Designing a minibinder against a DUF892 family protein

An arginine stands out on this target, its long, positively charged side chain set among leucine, isoleucine and methionine on a mostly helical surface. The target is a DUF892 family protein from Candidatus Micrarchaeota, possibly just one domain of it.

Target sequence: MHRVETGKQEGIREDIMDMQQKEMKKFYGELQQNLADRKGNFKGLIVGLGRKLEHKGIDESRFADFLCKEVGSELNLMLKQIKKEWVDALEHAEDLGEVSRARDGVTKKAGIIDLMAKRGRDILAVAYCLNDAHIGKGGVADLFSKMSEVEADITFKRARKDADKHIEKLVKDEVSGVYEKIAFGV

Starting binder: MLTEEEKKIDKEFKEELLTIFGFQFEQFQKDLDKTDISPEEKEEAEKRFLKLLLRQFKYFTKE

A model of the two together, with the target as the first chain:
């Protein structure tokens, strides 16, 4: 048995990271290109998405559930990282100035997490908007195709409020413990 | 085997997802620009959100 296996494992991990970066860069390029080419309005986007979900057999509530779980999982990972940074900073701080700077840094990162949660809200609101239409045989897309632009906008804004409450609860449940530790220095 | 109509629908579905995700990513970048973060912190936040979007995209477009 040769110890070179450790070097092979590092080379394999490096190759995987390179593939991830290339995939992410390609995906970002697709987002930018699609956004630049897009000519639809919000109503058209909802109708198109709803029809494709129905054709693919993807239930709107499962679409919403998956998005919610993915946003929540990412927020939880980021909050755990912030908690670790705070604890590490407290263990290594030599004066109150270092503690204060660490607190400011962690607070700023928590604000970024809040921004990500709010963007996740808008994605989830699209799913809730589709789900709130609750169309048996006609489908969500058919209902929205008959709505005026004003009616579709009002429906989306109501779905955003519902999604916002759900995301806000996820963020509050995870963030409150971090802020308490920051505020009290523990 | 997918028909030509099914292939068209799959393509259009991917485009609708890219549009929704693209809007949210662009808005996230604008939100970050309003904060007092370093360019490195901004890039890390963008990568995390983009990775989240990619996982969702792959889930709904690959079976």
């Amino acid at each position: 048995m040769h110890r070179v296996e450790t070097g092979k494992q590092e080379g394999i991990r490096e190759d995987i990271m390179d593939m991830q970066q290339k995939e992410m860069k390609k995906f970002y390029g697709e987002l930018q290109q699609n956004l630049a080419d897009r000519k639809g309005n919000f109503k058209g986007l909802i109708v198109g998405l709803g029809r494709k979900l129905e054709h693919k057999g993807i239930d709107e509530s499962r679409f919403a559930d998956f998005l919610c779980k993915e946003v929540g999982s990412e927020l939880n990972l980021m909050l755990k990282q912030i908690k670790k940074e705070w604890v590490d900073a407290l263990e290594h701080a030599e004066d109150l100035g270092e503690v204060s700077r660490a607190r400011d840094g962690v607070t700023k990162k928590a604000g970024i997490i809040d921004l990500m949660a709010k963007r996740g809200r808008d994605i989830l609101a699209v799913a809730y908007c589709l789900n709130d239409a609750h169309i048996g045989k006609g489908g969500v897309a058919d209902l929205f195709s008959k709505m005026s632009e004003v009616e579709a906008d009002i429906t989306f804004k109501r779905a955003r409020k519902d999604a916002d409450k759900h995301i806000e609860k996820l963020v509050k449940d995870e963030v409150s413990g971090v802020y308490e530790k920051i505020a009290f220095g523990v | 085997m997918l028909t030509e109509e099914e292939k068209k629908i799959d393509k259009e579905f991917k485009e609708e997802l890219l549009t929704i995700f693209g809007f949210q990513f662009e808005q996230f970048q604008k939100d970050l620009d309003k904060t007092d973060i370093s360019p490195e912190e901004k890039e890390e936040a963008e990568k995390r959100f983009l990775k989240l979007l990619l996982r969702q995209f792959k889930y709904f477009t690959k079976e």

Every structure and outcome here is a computed prediction, and none has been measured.

The binder has 63 residues, forming two helices joined by a loop. The first helix lies against that arginine, the target's Arg119, and the second reaches the target's Met24, Phe27 and Phe66. Each round makes one or more changes to the parent, the best binder so far, and is compared with it.

1. What do E6D and Q24N do? Both shorten a side chain in the first helix. Glu6 grazes the target's His55, while Gln24 rests on its Asp122 and Ile123. Result: The pair is predicted to strengthen binding and is carried forward. Asp6 still only grazes His55, and Asn24 keeps Ile123 but leaves Asp122. These contacts don't explain the gain, and neither change can be credited alone.

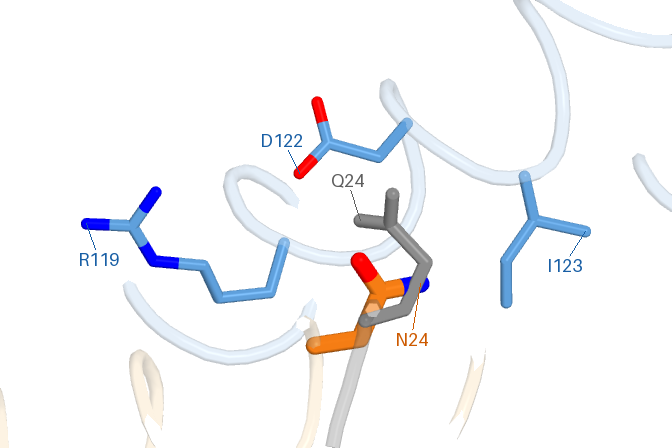
Q24N beside the target's Arg119, Asp122 and Ile123, with the old side chain gray, the new one orange and target residues blue. Throughout, dashed lines are the polar contacts of just the one model drawn; a bond that most other predictions lack is treated as absent in the text.

2. How does the binder fare with F13Y and F28A? Phe13 lies against the target's Leu49 and Lys52, and Phe28 covers its Leu115, Met116 and Arg119. Result: This variant is expected to be a much weaker binder, and the calculation cannot place it reliably. Alanine gives up a broad nonpolar surface, while tyrosine adds a hydroxyl that needs a partner. Either could be responsible.

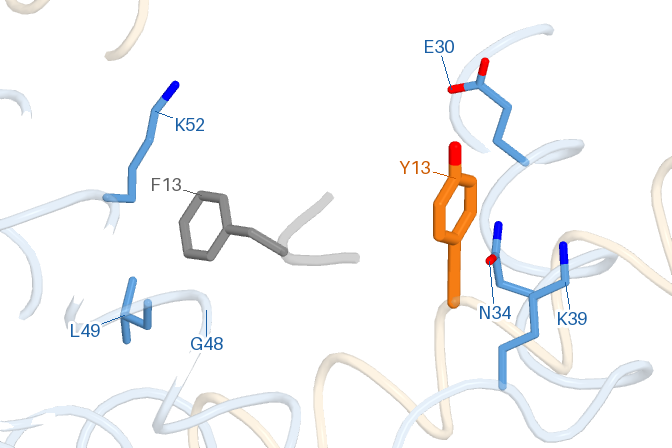
F13Y laid onto the parent's pose, near the target's Gly48, Leu49 and Lys52.

3. What about E16S? The binder's Glu16 leans on the target's Leu45. Result: The calculation favors serine, which joins the parent. Ser16 keeps Leu45, touches the target's Gly40 and hydrogen-bonds to the backbone of its Asn41. The binder's Phe13 and Leu17 now reach Leu45 too, although the second helix loses some contact. A small, uncharged side chain probably lets the first helix settle against this nonpolar spot.

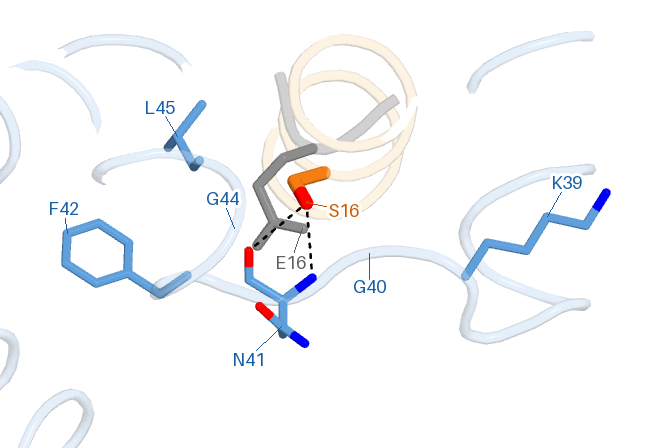
E16S with the target's Gly40, Asn41 and Leu45.

4. What happens with D36N, A45L and L50V? Asp36, in the binder's loop, skims the target's Lys108, and Ala45 skims its Ile112 and Met116. Leu50 sits against the target's Met24, Phe27 and Tyr28. Result: The set is predicted to weaken binding and is dropped. Asn36 remains marginal and the binder's new Leu45 meets Ile112, but Val50 no longer reaches Tyr28. Valine's shorter reach and poorer fit to helices may contribute.

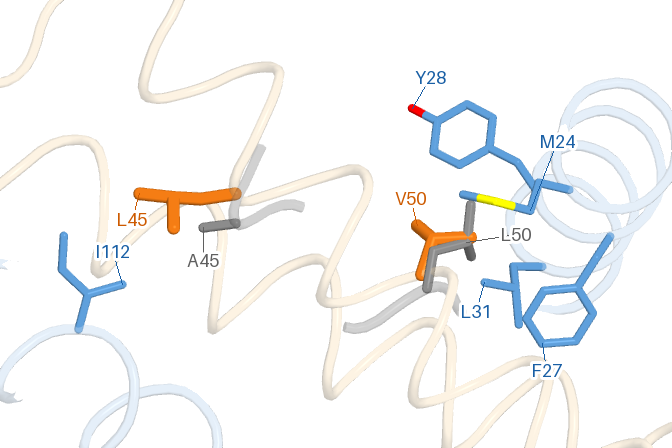
L50V and A45L with the target's Met24, Phe27, Tyr28 and Ile112.

5. What follows from G22F, K51L and L52K? Gly22 lies just within reach of the target's Leu31 and Leu35, Lys51 touches its Met24, and Leu52 brushes its Glu74. Result: The calculation strongly disfavors the trio and finds no dependable arrangement for the complex. A phenyl ring may not fit where glycine sat, though the other changes could also be at fault.

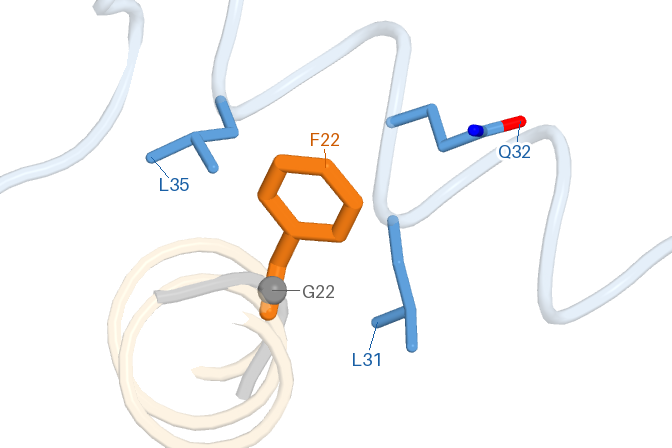
G22F laid onto the parent's pose, beside the target's Leu31, Gln32 and Leu35.

6. How does a charge reversal, E15K, play out? The binder's Glu15 rests against the target's Lys39. Result: The variant is expected to be a weaker binder, so glutamate stays. Lys15 only grazes the target's Asn34, and the binder's Phe13 and Ser16 lose contacts, though others form nearby. With Arg38 and Lys39 in the facing target loop, charge repulsion is a likely cause.

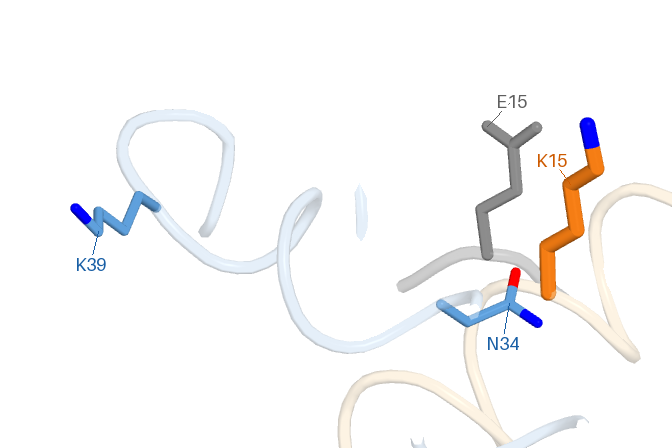
E15K near the target's Asn34 and Lys39.

7. What does F49W do? Phe49, on the binder's second helix, presses against the target's Met116 and Arg119. Result: Tryptophan is predicted to strengthen binding and is kept. Trp49 holds both contacts and extends to the target's Gly120. Glycine has no side chain, so it plausibly leaves a hollow for the larger ring to fill. Contacts along the first helix shift as well.

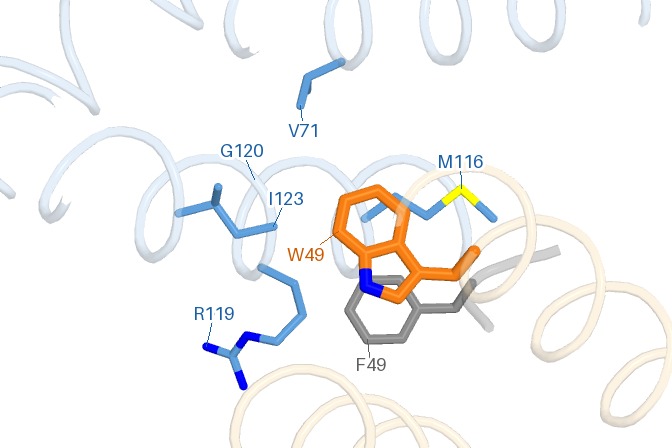
F49W among the target's Met116, Arg119 and Gly120.

8. What comes of D31R with Y59S? Asp31 forms a salt bridge with the target's Arg119 and touches its Leu115. Tyr59 hydrogen-bonds to the target's Arg62 and lies on its Phe66. Result: Binding is predicted to weaken sharply, with no trustworthy model of the complex. Arg31 would replace an attraction to Arg119 with repulsion, a plausible cause, but the tyrosine ring is lost at the same time.

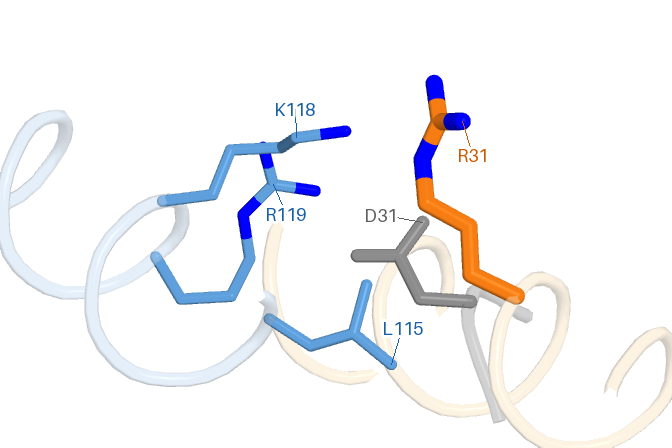
D31R laid onto the parent's pose, near the target's Leu115, Lys118 and Arg119.

9. How do S16D, F23K and W49F fare together? Ser16 now touches the target's Leu45 and Leu49, Phe23 its Leu35, and Trp49 its Met116, Arg119 and Gly120. Result: The combination is disfavored by the calculation and set aside. Lys23 keeps Leu35, but Asp16 loses Leu49, as do the binder's Leu17 and Ile20, and Phe49 falls short of Gly120. This fits the earlier preferences for serine over an acid and for the larger ring, without separating their effects.

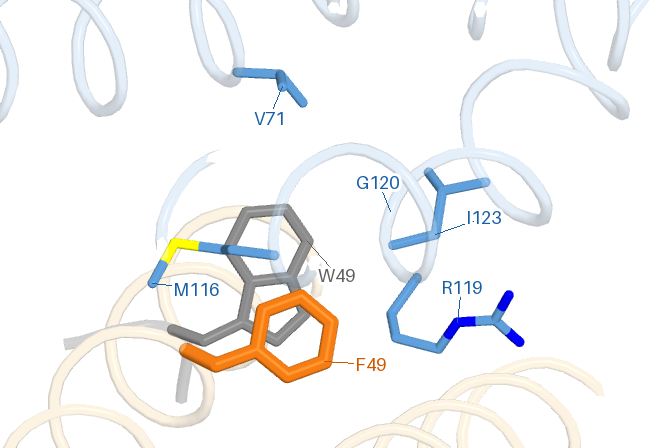
W49F with the target's Met116, Arg119 and Gly120.

10. What if I20K and L50K are combined? Ile20 nestles among the target's Leu45, Leu49 and Val126, while Leu50 meets its Met24, Phe27 and Tyr28. Result: A far weaker binder is expected, and its position on the target is uncertain. Each change puts a charge into a nonpolar patch, where shedding water is probably costly.

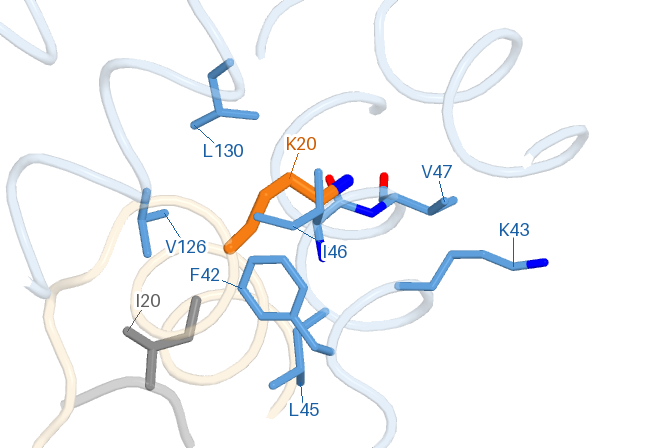
I20K laid onto the parent's pose, near the target's Leu45 and Val126.

11. What does Y59K do alone? The binder's Tyr59 contacts the target's Arg62 and Phe66. Result: Predicted binding is about the same, and the parent stands. Lys59 has no lasting target contact, while the binder's Gln56 gains a hydrogen bond to the target's Glu70. The ring appears dispensable, which points toward D31R in round 8, although serine was never tried alone here.

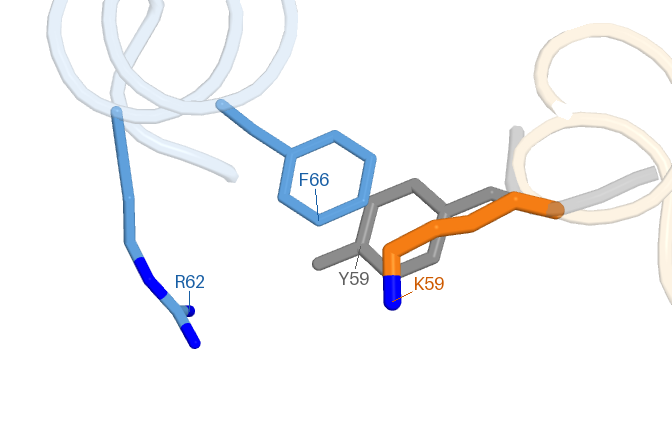
Y59K beside the target's Arg62 and Phe66.

12. What about Q27T, L32N and D36Y? Gln27 lies along the target's Arg119, while Leu32 and Asp36 only skim its Leu115 and Lys108, respectively. Result: The calculation heavily disfavors these changes and settles on no reliable binding mode. The modest original contacts don't explain so large a drop. Threonine and asparagine both suit helices less well, so the binder's own structure may suffer.

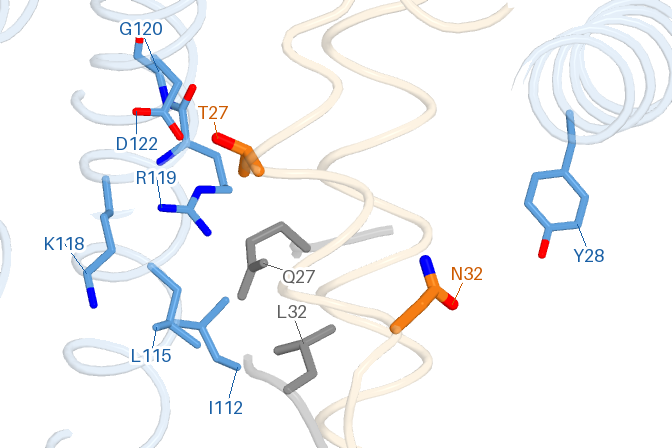
L32N and Q27T laid onto the parent's pose, near the target's Ile112, Leu115 and Arg119.

13. How does Q27I compare? The binder's Gln27 has the target's Arg119 as its partner. Result: The calculation shows no clear preference, so glutamine remains. Ile27 touches Arg119 too, suggesting that this contact needs some bulk more than it needs an amide.

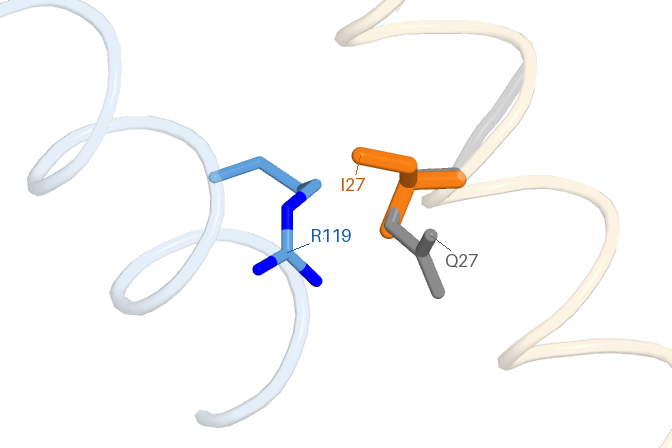
Q27I next to the target's Arg119.

14. What is the effect of K47M? The binder's Lys47 rests on the target's Met24. Result: Binding is expected to be essentially unchanged, and the change is not kept. Met47 makes only glancing contact with Met24, so a more nonpolar side chain probably finds little to bury here.

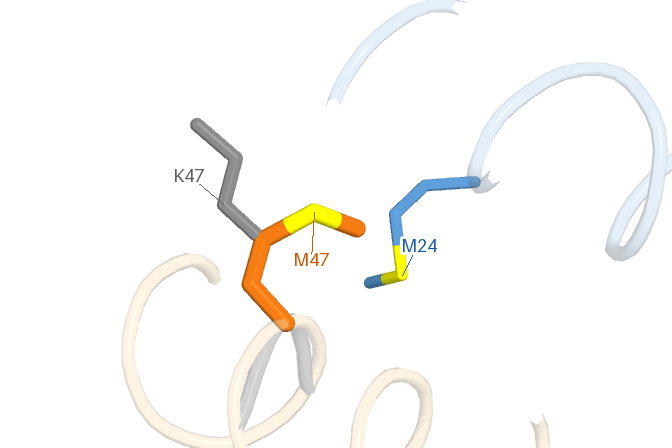
K47M beside the target's Met24.

15. What happens with Q27A, D31Q and L50V? Gln27 and Asp31 both engage the target's Arg119, with Asp31 also touching its Leu115. Leu50 covers the target's Met24, Phe27 and Tyr28. Result: The set is predicted to weaken binding greatly, leaving no credible placement. Trimming position 27 and neutralizing position 31 would loosen the hold on Arg119, and valine may again reach too little of its patch. The blame cannot be divided.

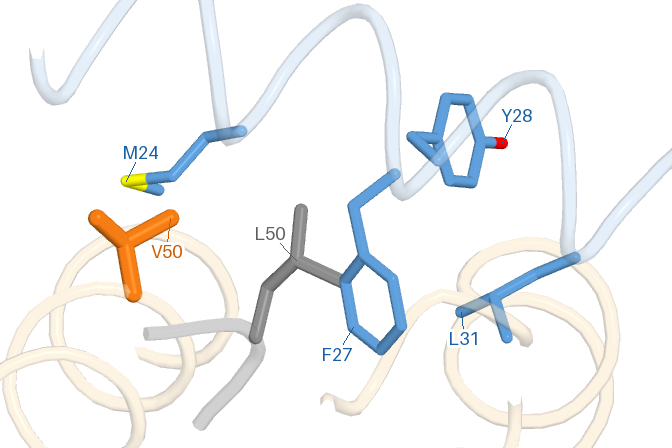
L50V laid onto the parent's pose, with the target's Met24, Phe27 and Tyr28.

16. What do F23E, K51R and F60L do? Phe23 touches the target's Leu35, Lys51 its Met24, and Phe60 its Phe63, Phe66 and Leu67. Result: This variant is expected to be a stronger binder and becomes the parent. Glu23 and Arg51 keep the same partners, while Leu60 retains only Phe63. The contacts don't account for the gain, which belongs to the set as a whole.

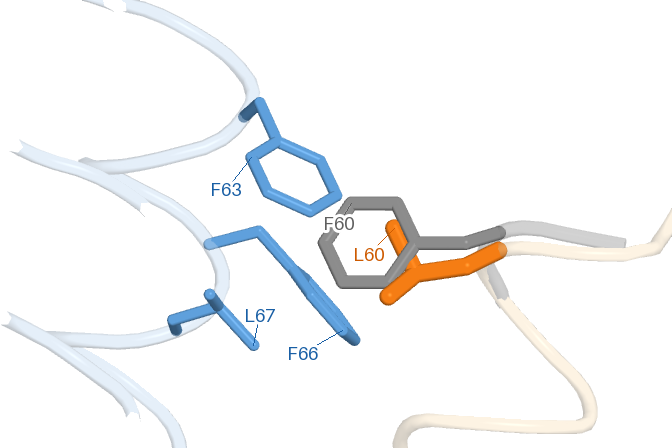
F60L with the target's Phe63, Phe66 and Leu67.

The best design comes from round 16 and carries E6D, E16S, F23E, Q24N, F49W, K51R and F60L. It is predicted to bind far more strongly than the starting binder, with a confidently modelled interface.

Final binder: MLTEEDKKIDKEFKESLLTIFGENFEQFQKDLDKTDISPEEKEEAEKRWLRLLLRQFKYLTKE

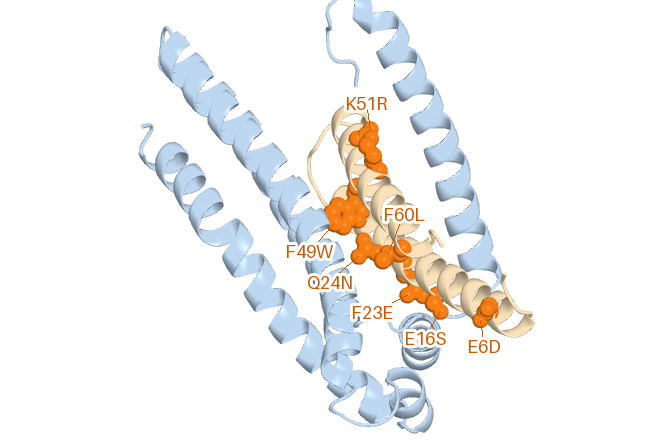
The final complex, with the target pale blue, the binder pale orange and side chains that differ from the start as orange spheres.

What does this target want from a binder? The predictions favor tryptophan at binder position 49, against the target's Met116, Arg119 and Gly120, and a small, neutral serine at 16, against its Leu45. They also favor glutamate over lysine at 15, which ends up in a salt bridge with the target's Arg38.

On the less direct evidence of combined changes, the predictions favor keeping the binder's Phe28 and Asp31 against Arg119, its Phe13 and Ile20 against the target's Leu49, and its Leu50 against the target's Met24, Phe27 and Tyr28. Binder positions 27, 47 and 59 each tolerate a substitution without gaining from it. The things to avoid appear to be positive charge at binder positions 15 and 31, charge at 16, 20 or 50, smaller side chains at 28, 49 or 50, and possibly bulk at 22.